An aspartate on one of the target's helices sat ringed by antibody side chains, charged, polar and hydrophobic alike. The target was an HTH hxlR-type domain-containing protein, and the binder was an antibody Fv. Every structure here was modelled, and every effect on binding is an estimate that no experiment has tested.

The target sequence was: MLEVTALTKEEAESCPVRQVLSKVTGKWQVLIVLTLEDGTLRFGELKRTIGDITQRVLTENLRSLERDGYLTREVDPGPPLAVRYTLTDIGEELLPLLKALTAWAASRHSDVARSRKAFDSRV

The starting design was: VH: QVQLVQSGAEVKKPGASVKVSCKASGYTSTNDRDNWVRQAPRQGLEWMGMINIENGYTRYAQKFKDRVTMTRDTSTSTVYMELSSLRSEDTAVYYCAREVLYEGAFLLAYWGQGTLVTVSS VL: DIVMTQTPLSLSVTPGQPASISCRSSESLVSFSGNTGLYWYLHKPGQPPQLLIYLASKRFSGVPDRFSGSGSGTDFTLKISRVEAEDVGVYYCMQRQNLLSTFGGGTKVEIK

Predicted complex (target, then binder):
């Protein structure tokens, strides 16, 4: 069993599980990976499909995902110049895990919303 | 644009292993993947697994995962499929196929000529 | 594993008449973006399989327009508007998700 709790600060900072999870569980990382399920997309196609993401936030998240090896960025030199993004093998492996997480979120949304309303009605 | 040439037909005894090669000519990219598909006599197509040519990453069908190994040699643009503990029902034509990006989608467009493997006592 | 079921098992068609082949998946093939990872192949004896349709409905390069694919979710159809002698062979649907693929059982198309 991999030990992921009860660590010193230095051991926690080098924890393999923590290093990976922190980079793939954010809203934008999840949406980007899911949107690339079918193959390659250009920056504009990603932005339009996700809808509510800003250009700056999309750029930052794409760079982070590329850096960690979940997707590749390719430039087509033909006119017009096109930049496209494609999941790597590890990125493809992540898809079913993220799909399961989003399915769970959809099934539990009403429970979460009810709890949040109750909490926010205090004080 | 990509051509795939496979090794020749083989005859094997039950319990042996076979290693089929698939050599590519043409352009290679970082996302190139080769897939292996077989067809036994009077049977349909059956997907066995895939390998990423550049880094060697593999995924196998559950049915074959304990007996199949796929490897590659990037210097010769060749992938290999090895199937161990052969049985008579492993008699089939084995195909390699290249996954390419086409109009934004992954598809298996280029296929090798097939390799007949016969398992008989 | 995603199971792909094809019907009919075989089809005998008069030349020039239409043909229709069905494929059903055990799970939805619709991606997050709404596309469908469903493919159709024709396999003729002595030749490797050849791709006809990708993403459920798009024709691959060089495929005649008498071939059309449709469907989404779990139910898919390949149609040949006018069967020709060169269309004889076994047709397969295939799904691809997460680097894993599964073929249907095949539908043999013959000319009567």
């Amino acid at each position: 069993m991999l030990e992921v709790t009860a660590l010193t600060k230095e051991e926690a900072e080098s924890c393999p599980v923590r290093q990976v999870l922190s980079k793939v569980t954010g809203k934008w990382q999840v949406l980007i990976v899911l949107t690339l399920e079918d193959g390659t997309l250009r920056f504009g196609e990603l932005k339009r499909t996700i809808g509510d993401i800003t250009q700056r936030v999309l750029t930052e998240n794409l760079r982070s995902l590329e850096r960690d090896g979940y997707l590749t960025r390719e430039v087509d030199p033909g006119p017009p110049l096109a930049v496209r993004y494609t999941l790597t093998d590890i990125g493809e492996e992540l898809l079913p895990l993220l799909k399961a997480l989003t399915a769970w979120a959809a099934s539990r949304h009403s429970d979460v919303a009810r709890s949040r309303k109750a909490f926010d009605s205090r004080v | 644009q990509v051509q795939l040439v496979q090794s020749g037909a083989e005859v094997k005894k039950p319990g042996a292993s076979v290693k089929v090669s698939c050599k590519a000519s043409g352009y290679t990219s970082t996302n190139d993947r080769d897939n292996w598909v077989r067809q036994a006599p009077r049977q349909g197509l059956e997907w066995m697994g895939m390998i990423n040519i550049e880094n060697g990453y593999t995924r196998y069908a559950q049915k074959f995962k304990d007996r199949v190994t796929m490897t590659r040699d990037t210097s010769t643009s060749t992938v290999y499929m090895e199937l161990s503990s052969l049985r008579s029902e492993d008699t089939a034509v084995y195909y390699c196929a290249r996954e390419v990006l086409y109009e934004g989608a992954f598809l298996l467009a280029y296929w090798g000529q097939g390799t007949l493997v016969t398992v008989s006592s | 594993d995603i199971v792909m079921t094809q019907t009919p098992l075989s089809l005998s068609v008069t030349p020039g008449q239409p043909a229709s082949i069905s494929c059903r998946s055990s799970e939805s093939l619709v991606s997050f973006s709404g596309n469908t990872g469903l493919y159709w192949y024709l396999h003729k004896p002595g030749q490797p399989p050849q791709l006809l349709i990708y993403l459920a409905s798009k024709r691959f390069s060089g495929v005649p327009d008498r071939f059309s694919g449709s469907g989404s979710g779990t139910d898919f159809t390949l149609k040949i508007s006018r069967v020709e002698a060169e269309d004889v062979g076994v047709y397969y649907c295939m799904q691809r998700q997460n680097l894993l693929s599964t073929f249907g059982g095949g539908t043999k198309v013959e000319i009567k």

Numbering runs sequentially along each chain, and binder residues carry the label VH or VL. That aspartate was the target's Asp89, which formed a salt bridge with VH Arg33, took a hydrogen bond from VH Asn52, and lay against VH Tyr57 and VL Leu99. Nearby were two more helical acids, Glu92 and Glu93. The site also included a target loop, Glu37 through Thr40, held by CDR-L1 and CDR-H3.

The first round changed VL Ser101 to Tyr, in CDR-L3. Under this mutation, predicted affinity moved sharply upward. Neither side chain kept a steady contact with the target. Elsewhere, VH Leu101 settled against the target's Gly39 and VH Phe106 gained a backbone-to-backbone hydrogen bond with Asp38, while VL Phe32 lost its backbone bond to Glu37. The bulky ring may have helped position CDR-H3 against the target loop, though that is an inference. This variant became the current lead.

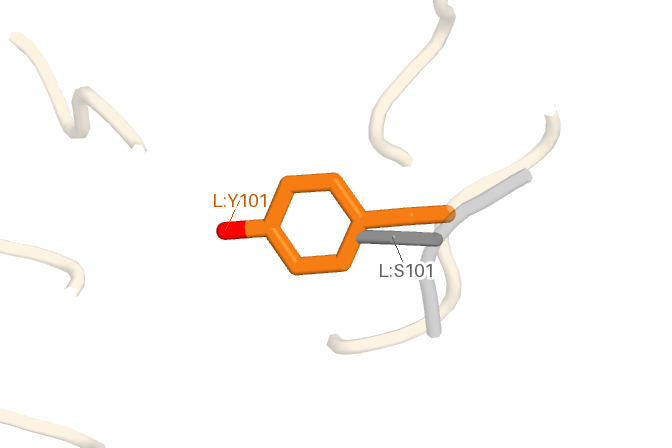
VL Ser101 to Tyr, with the old side chain gray and the new one orange; target residues, blue in these close-ups, are too distant to appear here. These views use one predicted model apiece and draw its polar contacts as dashes; the text follows the consensus of the predictions, so the two can differ.

The second round combined VH Ile53 to Pro, in CDR-H2, with VL Gln97 to Ala, in CDR-L3. In this variant, interaction with the target was predicted to be favoured. VH position 53 had no lasting target contact either way, and VL position 97 only grazed Glu37 and Lys99. However, VH Arg59 gained a hydrogen bond to the backbone of Asp89, and VL Phe32 reached the target's Thr102. This round could not divide the credit, and both mutations were carried forward.

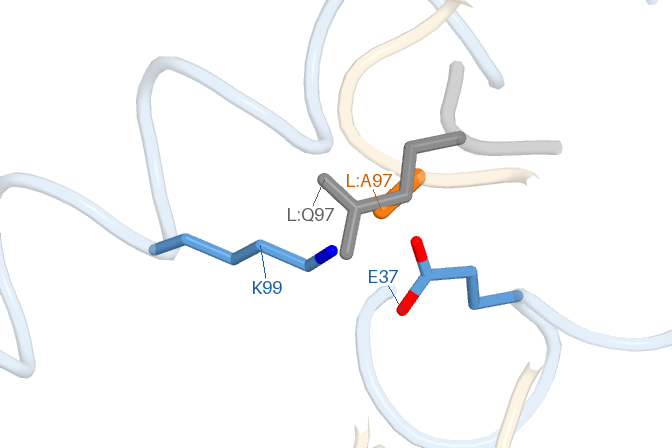
VL Gln97 to Ala, beside the target's Glu37 and Lys99.

Next, VL Ser31 to Trp, in CDR-L1, was a predicted loss for binding. The serine had hydrogen-bonded to the target's Asp38. Tryptophan bonded to Glu37 instead and lay across both acids; VL Asn98 gained a backbone bond to Glu37, but VH Phe106 came away from Thr86. A small hydroxyl probably suited this acidic loop better than a large ring, and the serine stayed.

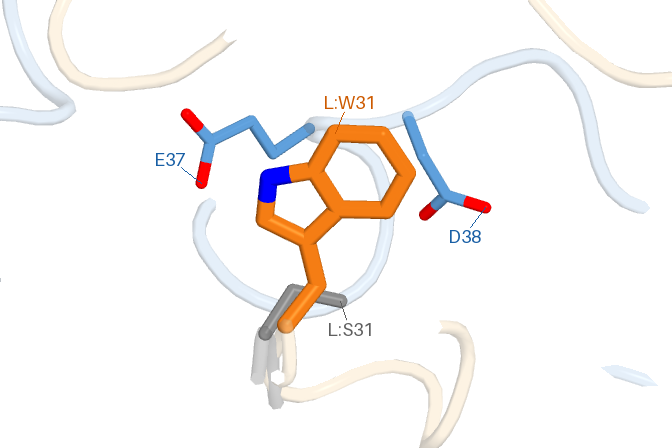
VL Ser31 to Trp, with the target's Glu37 and Asp38.

The variant VH Gly104 to Ala, in CDR-H3, gave a predicted affinity about level with the current lead. The backbone hydrogen bond to the target's Thr40 survived, and VL Asn98 picked up a backbone bond to Glu37. A bond between main chains needs no particular side chain, and there seemed to be room for a methyl group. The mutation was not kept.

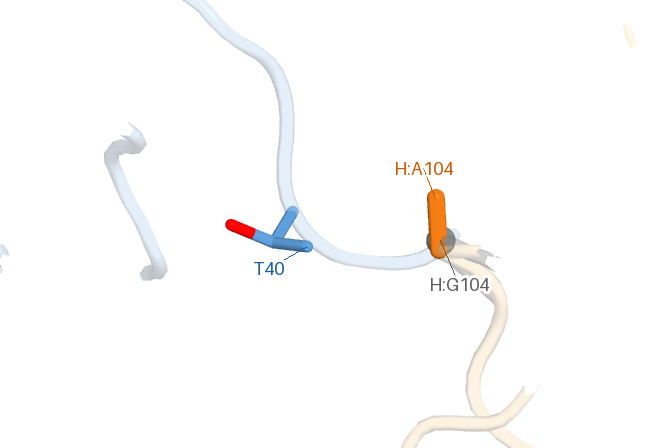
VH Gly104 to Ala, next to the target's Thr40.

Following VL Arg96 to Leu, in CDR-L3, modelled binding was reduced. Arginine had spanned both parts of the site, with a hydrogen bond to the backbone of the target's Glu37 and a salt bridge to Glu92. Leucine could offer neither and found no steady partner. Although VL Asn35 gained packing on Asp38, VH Arg59, VL Phe32 and VL Asn98 lost contacts, so the cost may have spread beyond one residue. The arginine remained.

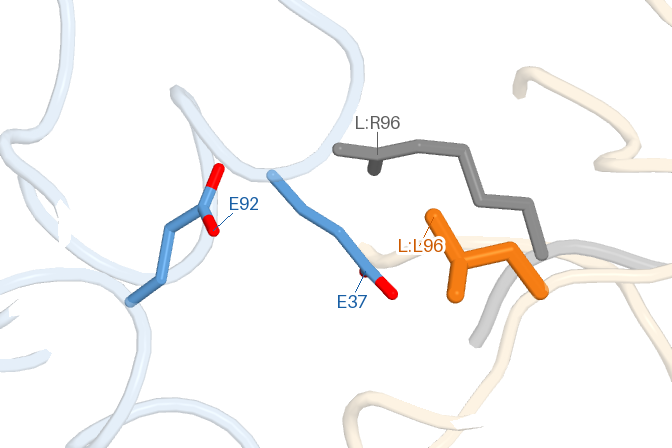
VL Arg96 to Leu, with the target's Glu37 and Glu92.

Under VH Leu101 to Lys, in CDR-H3, computed affinity moved downward. Leucine had rested on the target's Gly39 and Thr40. Lysine kept Thr40 and formed a salt bridge with Glu74, but let go of Gly39, and the backbone bond between VH Phe106 and Asp38 disappeared. These were the very contacts gained in the first round, which suggested that a close fit to the loop was worth more than this new charge pair. The current lead stood.

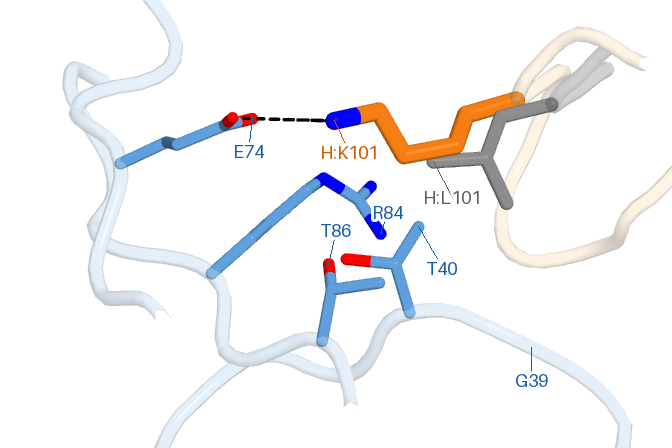
VH Leu101 to Lys, among the target's Gly39, Thr40, Glu74, Arg84 and Thr86.

With VH Gly104 to Asn, interaction with the target was expected to be essentially unaffected. The backbone bond to the target's Thr40 held again, and the larger side chain now leaned on that threonine without evident benefit. Together with the alanine result, this pointed to a position that worked through its main chain. Glycine was retained.

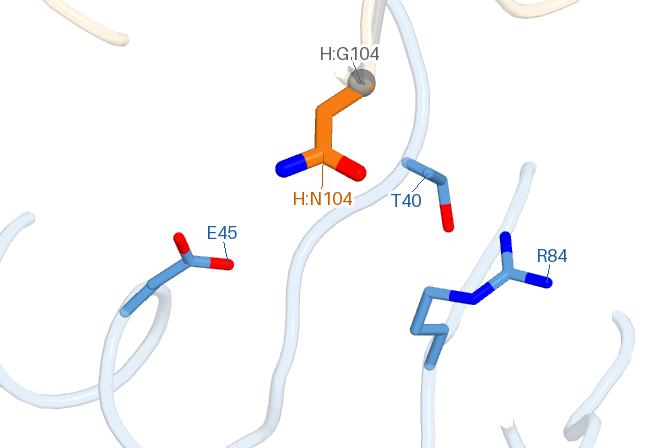
VH Gly104 to Asn, near the target's Thr40, Glu45 and Arg84.

In CDR-H1, VH Asn31 to Ala was computed to be roughly binding-neutral. Asparagine had touched Thr86 on a target strand, whereas the shorter alanine made no persistent contact. That bit of packing apparently contributed little, and the current lead was unchanged.

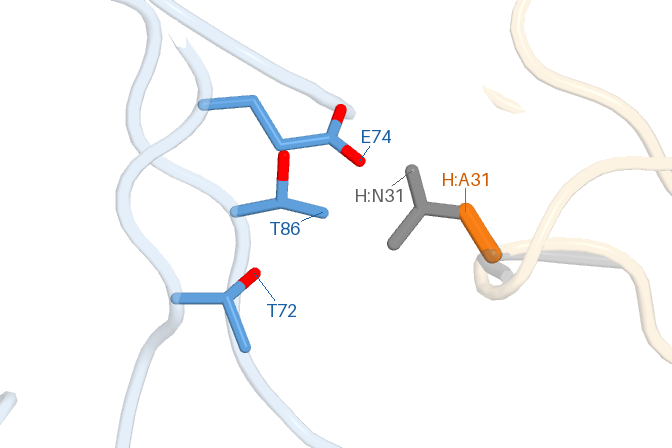
VH Asn31 to Ala, with the target's Thr72, Glu74 and Thr86.

The variant VL Phe32 to Gln, in CDR-L1, came out near parity in predicted affinity. The ring had covered the target's Leu31, Leu34 and Thr102, while glutamine lay against Leu34 and Thr35. Glutamine has methylene groups that can pack too, which may be why an aromatic ring was dispensable on this partly hydrophobic patch. Phenylalanine stayed in place.

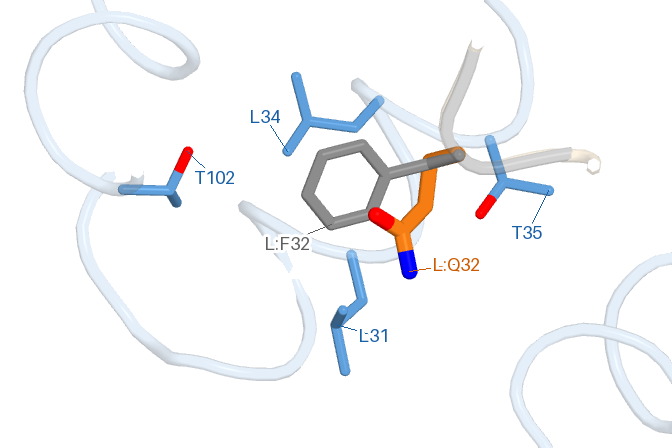
VL Phe32 to Gln, with the target's Leu31, Leu34, Thr35 and Thr102.

The next round paired VH Arg59 to Ser, in CDR-H2, with VH Phe106 to Arg, in CDR-H3. Following these mutations, predicted binding was reduced. Serine gave up the hydrogen bond to the target's Asp89 backbone and the salt bridge to Glu92. The new arginine made its own bridge to Glu92 and kept the backbone bond to Asp38, but lost the ring's packing against Asp38, Gly39 and Thr86. VL Arg96 also released the backbone of Glu37. Either mutation could have been responsible, and neither was kept.

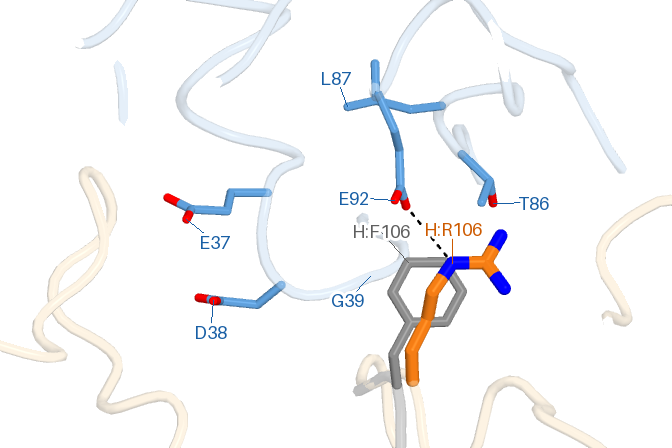
VH Phe106 to Arg, with target residues including Asp38, Gly39, Thr86 and Glu92.

Then came VH Arg59 to Asn together with VL Leu55 to His, in CDR-L2. Under this pair, modelled affinity fell. Asparagine held neither Asp89 nor Glu92 of the target, and histidine only brushed Asp38, where leucine had packed. Other losses included the bond from VL Arg96 to Glu37. Both rounds that removed VH Arg59 fared worse, hinting that its reach and charge mattered, but each carried a second mutation. The current lead remained as it was.

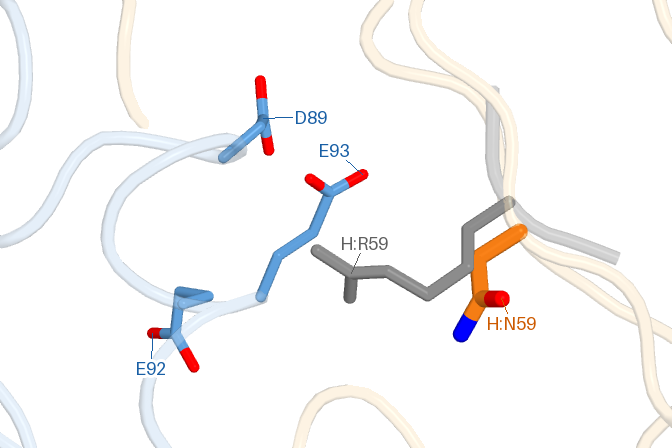
VH Arg59 to Asn, facing the target's Asp89, Glu92 and Glu93.

With VH Glu99 to Arg, in CDR-H3, interaction with the target was predicted to be favoured. Glutamate had made no stable target contact, whereas arginine formed a salt bridge with Glu92. At the same time, VH Arg33 and VL Arg96 lost their own bridges to Glu92, so the acid had traded partners. The benefit may therefore have come partly from replacing a negative charge with a positive one near an acidic surface. This variant became the current lead.

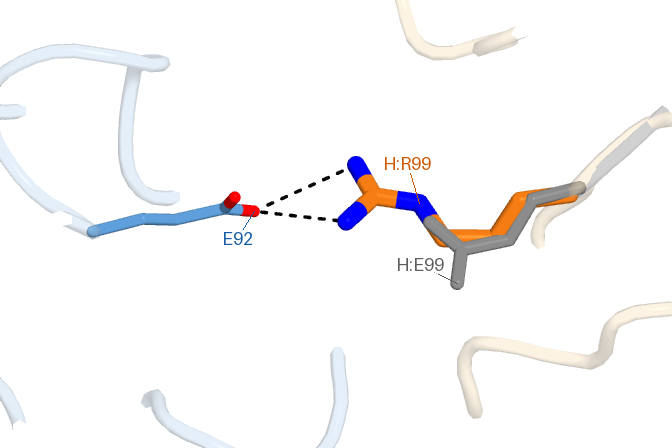
VH Glu99 to Arg, with the target's Glu92.

VL Ala97 to Gln, which restored the starting residue, was about neutral for predicted binding. Both side chains merely skimmed the target's Glu37 and Lys99. This suggested that the second round's gain owed more to VH Pro53, perhaps through the shape of CDR-H2, although the background now also included VH Arg99. Alanine was retained.

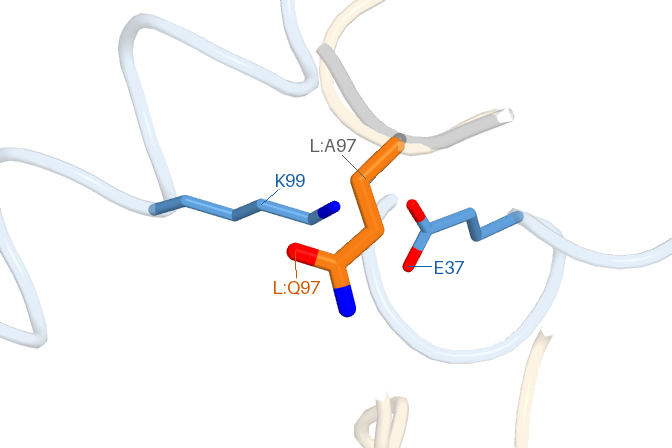
VL Ala97 to Gln, beside the target's Glu37 and Lys99.

The variant VH Leu107 to Val, in CDR-H3, roughly matched the current lead in computed affinity. Neither residue engaged the target consistently, and the loop seemed to tolerate the smaller hydrophobic side chain. The mutation was not carried forward.

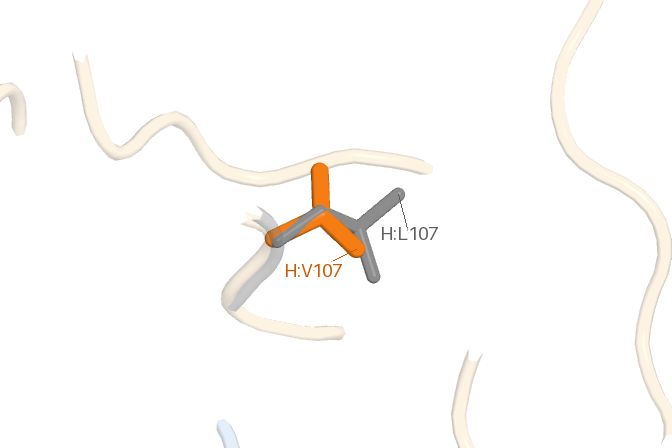
VH Leu107 to Val, with no target residue near enough to be drawn.

Following VL Val30 to Leu, in CDR-L1, expected binding was essentially unaltered. This position had no sustained target contact before or after, so an extra carbon presumably had little to act on. Valine stayed.

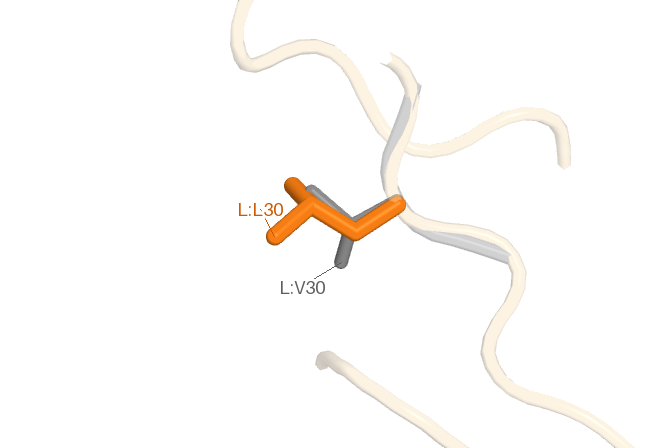
VL Val30 to Leu, with no target residue close enough to show.

Under VH Thr30 to Tyr, in CDR-H1, predicted affinity hardly moved. Threonine had hydrogen-bonded to the target's Glu74, and tyrosine lost that bond and only just reached Thr72. As at neighbouring VH Asn31, a contact with the target's strands appeared to be expendable. The mutation was left out.

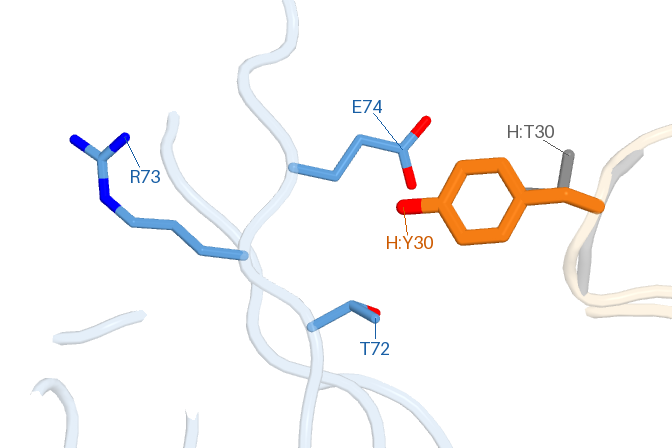
VH Thr30 to Tyr, near the target's Thr72, Arg73 and Glu74.

The best design overall was therefore the one from the twelfth round, carrying VL Ser101 to Tyr, VH Ile53 to Pro, VL Gln97 to Ala and VH Glu99 to Arg. It ranked far above the start in predicted binding, and its interface was modelled with confidence.

Its sequence was: VH: QVQLVQSGAEVKKPGASVKVSCKASGYTSTNDRDNWVRQAPRQGLEWMGMINPENGYTRYAQKFKDRVTMTRDTSTSTVYMELSSLRSEDTAVYYCARRVLYEGAFLLAYWGQGTLVTVSS VL: DIVMTQTPLSLSVTPGQPASISCRSSESLVSFSGNTGLYWYLHKPGQPPQLLIYLASKRFSGVPDRFSGSGSGTDFTLKISRVEAEDVGVYYCMQRANLLYTFGGGTKVEIK

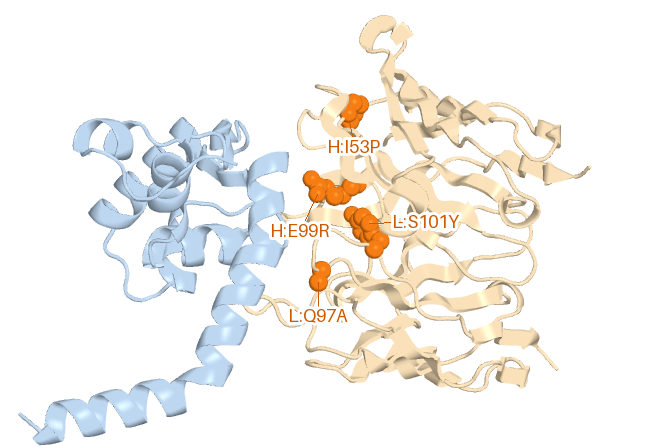
The whole final complex, with the target pale blue, the binder pale orange and the side chains that differ from the start as orange spheres.

So what did this target want from a binder? At its acidic helix, the predictions favoured positive charge and hydrogen-bond donors: VH Arg33 and VH Asn52 at Asp89, VH Arg59 and VH Arg99 at Glu92, and VH Tyr57 at Glu93. Of these, only position 99 was tested alone. At the target's loop, they favoured a close, mixed fit, with small, polar VL Ser31 at Asp38, hydrophobic VH Leu101 and VH Phe106 over Gly39, and backbone bonds from CDR-H3. VL Arg96 belonged here too, ending with a bond to the Glu37 backbone and a salt bridge to Asp38. Away from direct contact, they favoured tyrosine at VL 101 and probably proline at VH 53.

The predictions argued against removing the interface arginines, putting a bulky ring at VL 31, or trading packing on the loop for a salt bridge. They were largely indifferent to the substitutions tried at VH 30, 31, 104 and 107 and at VL 30, 32 and 97. What they favoured was a binder that met the acidic helix with arginines while keeping a snug hold on the neighbouring loop.